# Reading the interface between a minibinder and a Seriola EF-hand protein

The target, an EF-hand domain-containing protein from Seriola: MTELEKSMESLIVIFHHYAGEDSDGKTLSKKELKKLVQTELPSFLKAQQNPNVVDRIMKDLDQNKDAKLDFEEFMSLIVGLSMACEKCYGLHEKKGKK

The starting design, a 79-residue minibinder: SPPSPAQVRQYNMAGLGILAPARKDVADAEGAGDERELRRLYEEFIPIIEDQIRILRDAGGSPDIIAELEELLEEYKSQ

Folding the sequences together gives this model.
């Protein structure tokens, strides 16, 4: 399995891990999304100054207003964060070593 | 060609995402007392933040996310 295939599998596995805690395993509640972000995106969360950032994410991504995110909606978060990382990639290249 | 609703949501999340490395890198440089790195970070993040604000304004992105980016931009420009 290639590194890209491993990365895609990891995203799927992570989504279902948190979606299965309190729901049908197909969607993330706000509580489950909060746990996912706290555990899997700690640097992103720590950098946020707004204590309601998970509420903001849920509000922006939840198209059908059921207070849950399906996998497609979750992937909008991942794509957006990946785009942000890409925009900043060159800044970290100048540090070297790490 | 205007962005799809899905692309607008992705642009909104990218806006939130930029806040993380910007604030983290500045906080790390502040903690290290590295004034040269701080100046470099301010100068390099300004165009990144400006471009994201432009993208969001053009796409009709979240006013709240635009306002947070504008606040950070003003802070960095004042350094």
């Amino acid at each position: 399995m290639t590194e890209l295939e491993k990365s895609m599998e990891s995203l799927i596995v992570i989504f279902h891990h948190y979606a299965g805690e309190d729901s049908d395993g197909k969607t993330l509640s706000k509580k489950e999304l909060k746990k996912l972000v706290q555990t899997e995106l700690p640097s992103f969360l720590k950098a946020q100054q707004n204590p309601n950032v998970v509420d903001r994410i849920m509000k922006d991504l939840d198209q059908n207003k059921d207070a849950k995110l399906d996998f497609e909606e979750f992937m909008s978060l991942i794509v957006g964060l990946s785009m942000a990382c890409e925009k900043c990639y060159g800044l970290h290249e100048k540090k070297g070593k790490k | 060609s205007p962005p799809s609703p899905a692309q607008v949501r992705q642009y909104n999340m990218a806006g939130l995402g930029i806040l993380a490395p910007a604030r983290k890198d500045v906080a790390d440089a502040e903690g290290a007392g590295d004034e040269r790195e701080l100046r470099r970070l301010y100068e390099e993040f300004i165009p990144i933040i400006e471009d994201q604000i432009r993208i969001l304004r053009d796409a009709g992105g979240s006013p709240d996310i635009i306002a947070e980016l504008e606040e950070l931009l003003e802070e960095y420009k004042s350094q």

The site is mostly helical. The binder's first helix lies across a nonpolar patch that includes target Ile57, Leu61, Leu77 and Gly80. Its second helix meets target Lys87, Leu91 and Lys94, and its third reaches target Arg56.

All structures and binding effects here are computed, and none has been tested by experiment. Each round makes replacements in the parent sequence, the best binder so far, and they carry forward only if they are predicted to improve on it.

## Round 1: L16T/R40K

Q: What does L16T/R40K do to the complex?

A: The pair is predicted to destabilize it. Binder Leu16, on the first helix, rests against target Arg56 and makes a backbone hydrogen bond to target Gln48; threonine trades both for contact with target Phe44. Binder Arg40 only grazes the target, and lysine finds no lasting partner. Salt bridges to target Lys94 and Lys95 also disappear, so the cost may be spread widely.

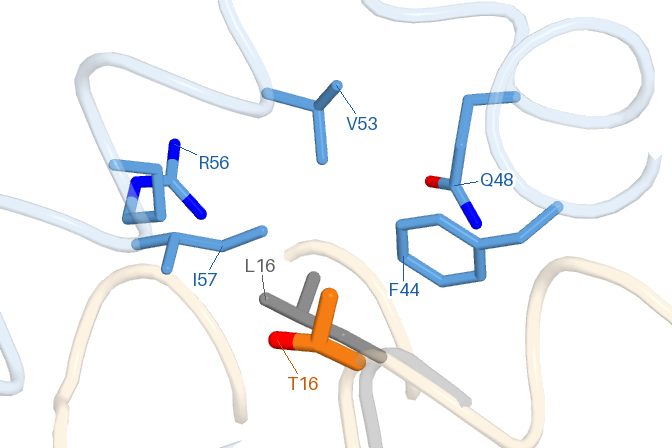
L16T near target Phe44, Gln48 and Arg56, with the old side chain gray, the new one orange and target residues blue. Only one of the repeated predictions is pictured each time, with dashes for its possible hydrogen bonds; some don't hold up in repeat predictions, and the text doesn't count them.

## Round 2: N12D/D64E/I65T

Q: How does N12D/D64E/I65T fare?

A: Predicted stability is about unchanged. Binder Asn12 gives up a hydrogen bond to target Asp60, and aspartate puts like charges together there. On the binder's third helix, Glu64 reaches target Arg56 and Thr65 hydrogen-bonds to it. These gains may offset the repulsion.

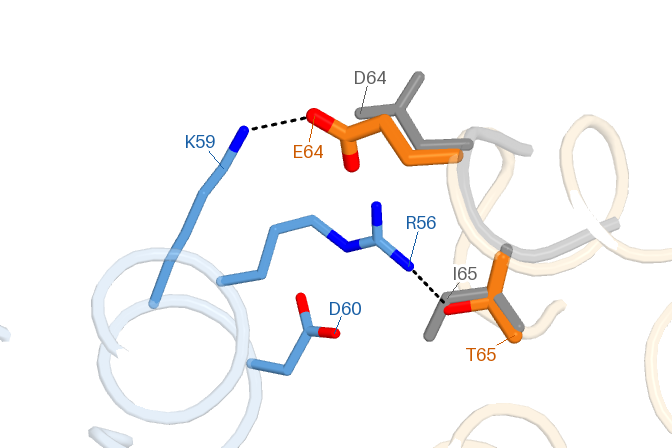
D64E and I65T beside target Arg56, Lys59 and Asp60.

## Round 3: Q10M/D51S

Q: What should we expect from Q10M/D51S?

A: It is predicted to destabilize the complex greatly. Binder Met10 lies against target Ser76 and Val79, as glutamine does, though without the polar amide. Binder Ser51 loses a faint contact with target Lys87, and the salt bridge from binder Glu37 to target Lys95 goes. These modest changes do not explain so large an effect.

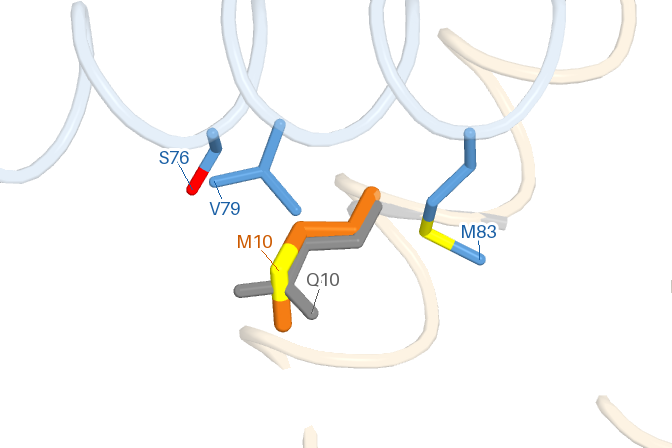
Q10M with target Ser76, Val79 and Met83.

## Round 4: Y11L/D25K

Q: Which way does Y11L/D25K move the design?

A: It is predicted to destabilize the complex. Binder Leu11 only brushes target Met83, which tyrosine sits against. Binder Asp25 hydrogen-bonds to target His92, whereas the longer, positive lysine hardly reaches it. Both first-helix contacts loosen, and either could be responsible.

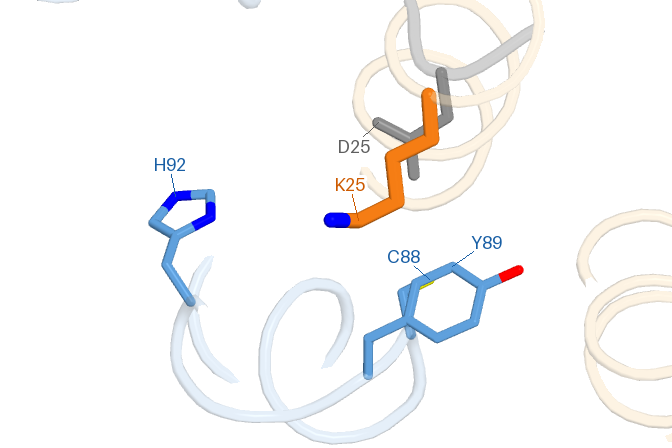
D25K near target Cys88, Tyr89 and His92.

## Round 5: M13T/I65L

Q: What follows from M13T/I65L?

A: Strong destabilization is predicted. Binder Met13 spans target Ile57, Asp60, Leu61, Leu77 and Gly80. The shorter, more polar threonine picks up target Leu81 but lets go of the first three, probably leaving the nonpolar patch poorly filled. Binder Leu65 also draws away from target Arg56 and may share the blame.

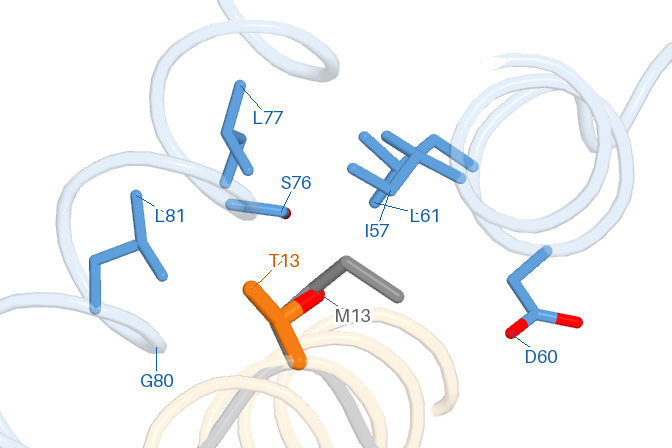
M13T among target Ile57, Leu61, Leu77, Gly80 and Leu81.

## Round 6: M13N/R23W

Q: And what of M13N/R23W?

A: It is predicted to destabilize the complex severely. The variant cannot be placed reliably on the target, so its contacts are unknown. Burying an amide in place of binder Met13 is plausibly costly, but tryptophan could also disturb the spot where binder Arg23 meets target Ala47 and Gln49.

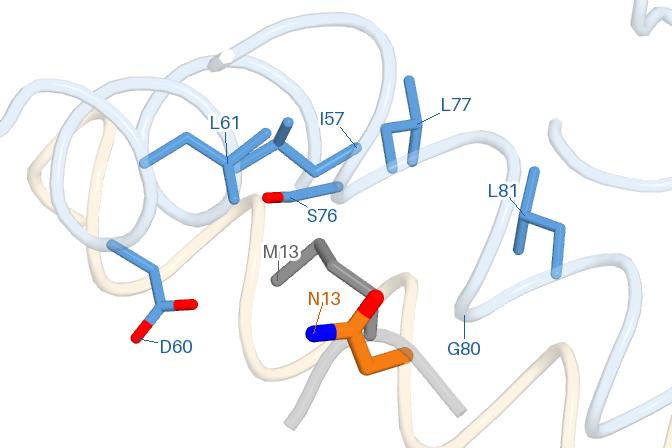
M13N laid onto the parent sequence's pose, near target Ile57, Leu61 and Leu77.

## Round 7: N12R/Q52L

Q: How does the complex respond to N12R/Q52L?

A: The replacements are predicted to destabilize it. Despite its complementary charge, binder Arg12 only skims target Asp60, losing asparagine's hydrogen bond. Binder Leu52, on the second helix, touches target Lys87 but cannot hydrogen-bond to it as glutamine does. The lost polar pairings are a likely cause.

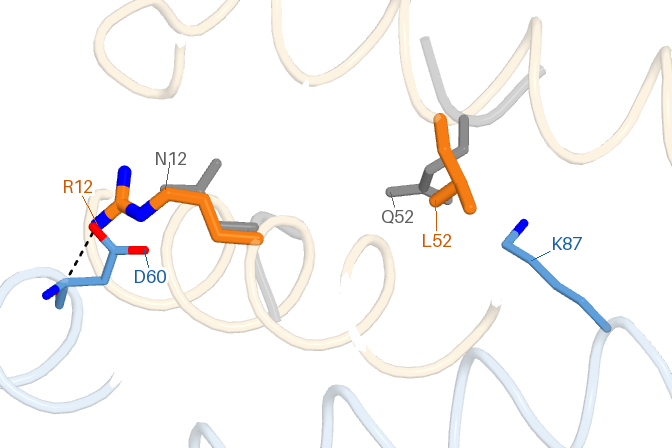
N12R and Q52L with target Asp60 and Lys87.

## Round 8: A6R/K24E/D64E

Q: What happens with A6R/K24E/D64E?

A: The set is predicted to stabilize the complex and enters the parent sequence. Binder Arg6 forms a salt bridge with target Glu72, which alanine cannot do. Binder Glu24 hydrogen-bonds to target Ser43, and binder Glu64, a methylene longer than aspartate, forms a salt bridge with target Arg56. Largely idle positions gain polar partners, though their contributions cannot be separated.

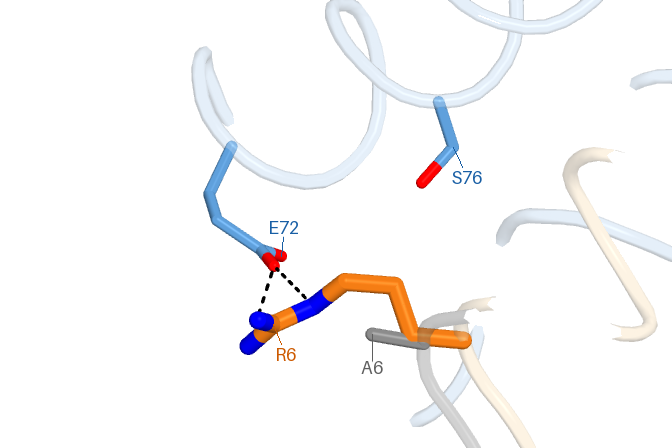
A6R beside target Glu72 and Ser76.

## Round 9: D25M/S62D

Q: Where does D25M/S62D lead?

A: It is predicted to stabilize the complex, and both replacements carry forward. Binder Met25 exchanges a hydrogen bond to target His92 for packing against that residue and target Leu91. In a binder loop, Asp62 gains a salt bridge to target Arg56, although it sits near the like-charged target Asp60. Binder Leu16 also settles against target Val53 and Ile57. Together these seem to outweigh the repulsion and binder Glu24's lost hydrogen bond.

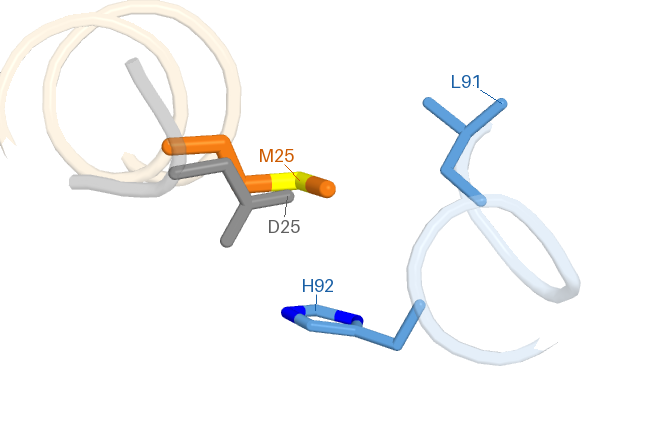
D25M with target Leu91 and His92.

## Round 10: Q10S/M13L/R36W

Q: What is the effect of Q10S/M13L/R36W?

A: It is predicted to destabilize the complex sharply. Binder Leu13 keeps methionine's partners, but the small binder Ser10 scarcely reaches target Ser76 and Val79. On the second helix, binder Trp36 loses arginine's hydrogen bond to the backbone of target Lys98. Those losses, or leucine's different shape, could account for the drop.

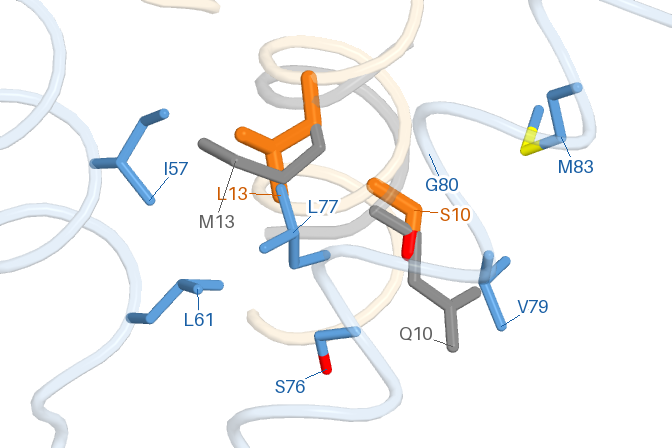
M13L and Q10S near target Ile57, Leu61, Ser76, Leu77 and Val79.

## Round 11: M13I/R36E/E64D

Q: How does M13I/R36E/E64D compare with the parent sequence?

A: It is predicted to leave stability much the same. Binder Ile13 stays on the nonpolar patch, exchanging target Leu61 for Leu81. Binder Glu36 releases target Lys98, and binder Asp64 loses the salt bridge to target Arg56. Isoleucine appears tolerable here, and the lost contacts are either minor or compensated.

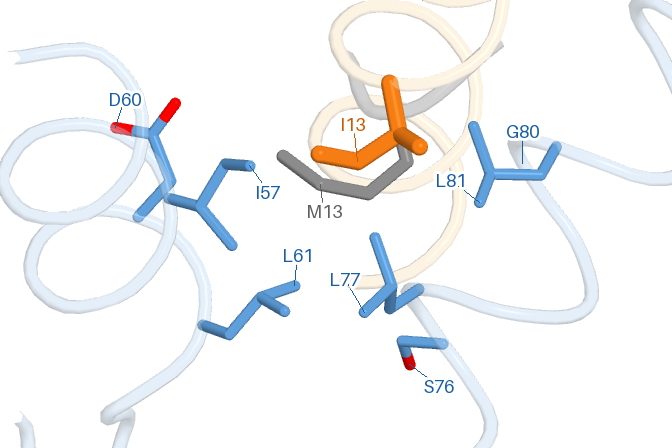
M13I among target Ile57, Leu61, Leu77, Gly80 and Leu81.

## Round 12: R6Y/E37A

Q: What comes of R6Y/E37A?

A: The prediction is a destabilized complex. Binder Tyr6 still touches target Glu72 but has no charge for a salt bridge. Binder Ala37 loses glutamate's contact with target Lys95. Each replacement removes a charge facing its opposite, which probably explains the result.

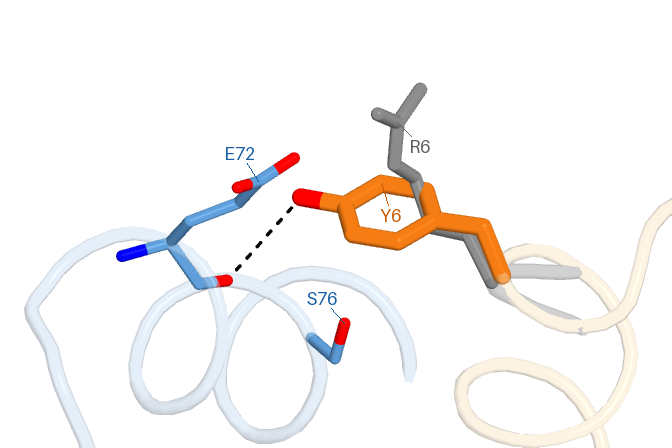
R6Y beside target Glu72 and Ser76.

## Round 13: A20V/M25L/E37W

Q: What does A20V/M25L/E37W bring?

A: Little change in stability is predicted. Binder Val20 fits more closely against target Ser43, Phe44 and Ala47, and binder Trp37 covers target Leu91, Lys94 and Lys95. However, binder Leu25 loses target Leu91, and binder Arg23 and Arg40 both lose hydrogen bonding. The added packing may merely pay for what it displaces.

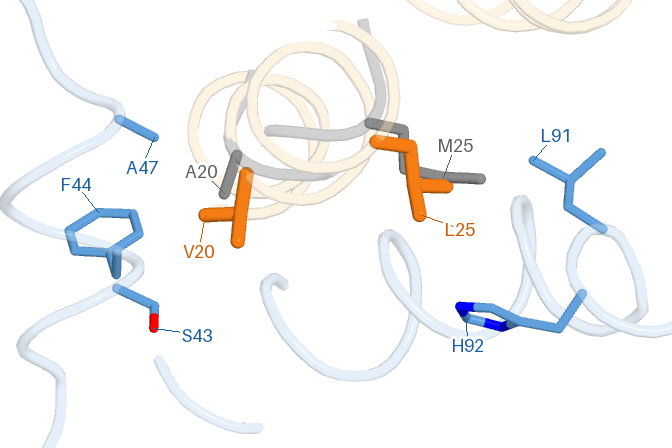
A20V and M25L with target Ser43, Phe44, Ala47, Leu91 and His92.

## Round 14: R23I/E44Y

Q: How does R23I/E44Y turn out?

A: This pair is predicted to destabilize the complex. Binder Ile23 cannot make arginine's hydrogen bonds to target Gln49 and the Ala47 backbone. Binder Tyr44 hydrogen-bonds to the target backbone at Lys87 and Gly90 but forfeits a salt bridge with target Lys94. Binder Asp62 loses its salt bridge too, and the new contacts apparently fall short of compensating.

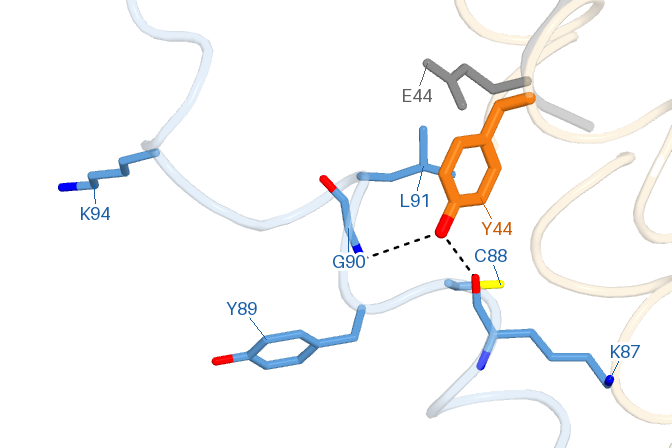
E44Y near target Lys87, Gly90, Leu91 and Lys94.

## Round 15: M13I/A14Y/R36L

Q: What do you expect of M13I/A14Y/R36L?

A: A large destabilization is predicted. Binder Ala14 sits against target Gly80, whereas the bulky tyrosine lies on target Met83 and Ala84. Binder Ile13 misses target Ile57 and Leu61, and binder Leu36 loses target Lys98. Since round 11 tolerates both M13I and that last loss, crowding by tyrosine is the leading suspect, though it is not tested alone.

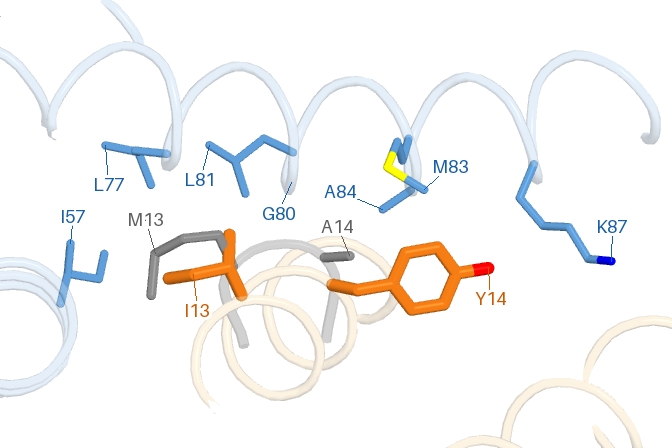
M13I and A14Y near target Leu77, Gly80, Met83 and Ala84.

## Round 16: Q10A/R40E

Q: Which way does Q10A/R40E go?

A: It is predicted to destabilize the complex. Binder Ala10 keeps target Val79 but loses Ser76. Binder Arg40 hydrogen-bonds to the backbone of target Leu91 and leans on target Lys94, while glutamate does neither. Binder Asp62 also loses its salt bridge, so several losses may add up.

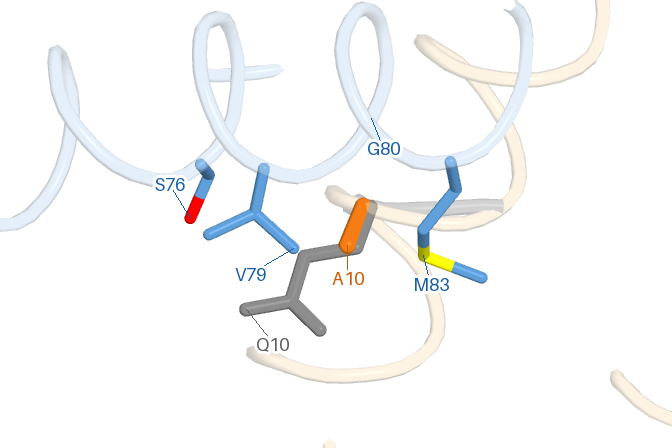
Q10A with target Ser76, Val79, Gly80 and Met83.

## Round 17: Y11L/P21I

Q: What results from Y11L/P21I?

A: The pair is predicted to stabilize the complex and joins the parent sequence. Binder Pro21 touches target Cys88; isoleucine extends that contact to target Ala84 and Cys85, and removing proline may also suit the helix. Binder Leu11 again only brushes target Met83. Because Y11L also appears in the unfavorable round 4, P21I is the likelier source of the gain.

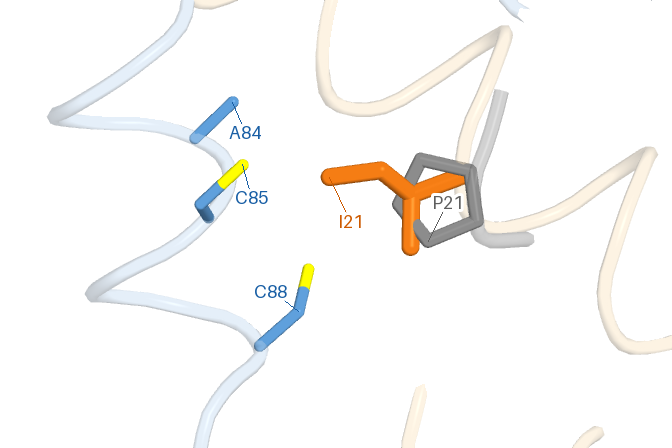
P21I beside target Ala84, Cys85 and Cys88.

## Round 18: Q10M/I65P

Q: How does the design fare with Q10M/I65P?

A: These replacements are predicted to destabilize the complex greatly. Binder Met10 retains target Ser76 and Val79, while binder Pro65 nearly loses target Arg56 and may distort the third helix. Q10M again accompanies a large loss, although its own contacts do not show why.

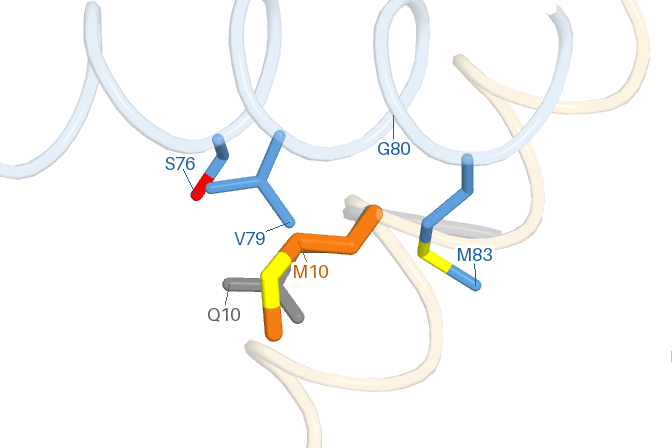
Q10M near target Ser76, Val79, Gly80 and Met83.

## The resulting design

The best design comes from round 17 and carries A6R/Y11L/P21I/K24E/D25M/S62D/D64E. Together these are predicted to stabilize the complex greatly relative to the start, with a confidently modelled interface.

Its sequence: SPPSPRQVRQLNMAGLGILAIAREMVADAEGAGDERELRRLYEEFIPIIEDQIRILRDAGGDPEIIAELEELLEEYKSQ

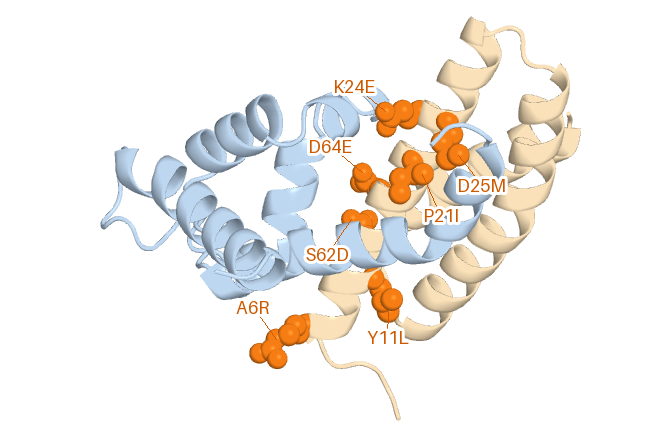
The whole final complex, with the target pale blue, the binder pale orange and side chains that differ from the start as orange spheres.

## What this target wants from a binder

The predictions favor a nonpolar core along the binder's first helix. Binder position 13 wants a sizeable hydrophobic side chain against target Ile57, Leu77 and Gly80: methionine serves, and isoleucine is tolerated in one combination. Binder position 14 seems best kept small, while binder Ile21 and Met25 extend the packing from target Ala84 to His92. Glutamine is favored at binder position 10, since every variant replacing it fares worse, though always alongside other replacements.

Around that core, the predictions favor matched charges: binder Arg6 with target Glu72, binder Glu44 with target Lys94, and binder Asp62 and Glu64 with target Arg56. They also favor keeping the hydrogen bonds of binder Arg23, Arg40 and Gln52.

They argue against short polar side chains at binder position 13, bulk at 14, proline at 65, and trading salt bridges or hydrogen bonds at the rim for packing without a clear gain elsewhere. Because every round combines replacements, each of these preferences remains an inference.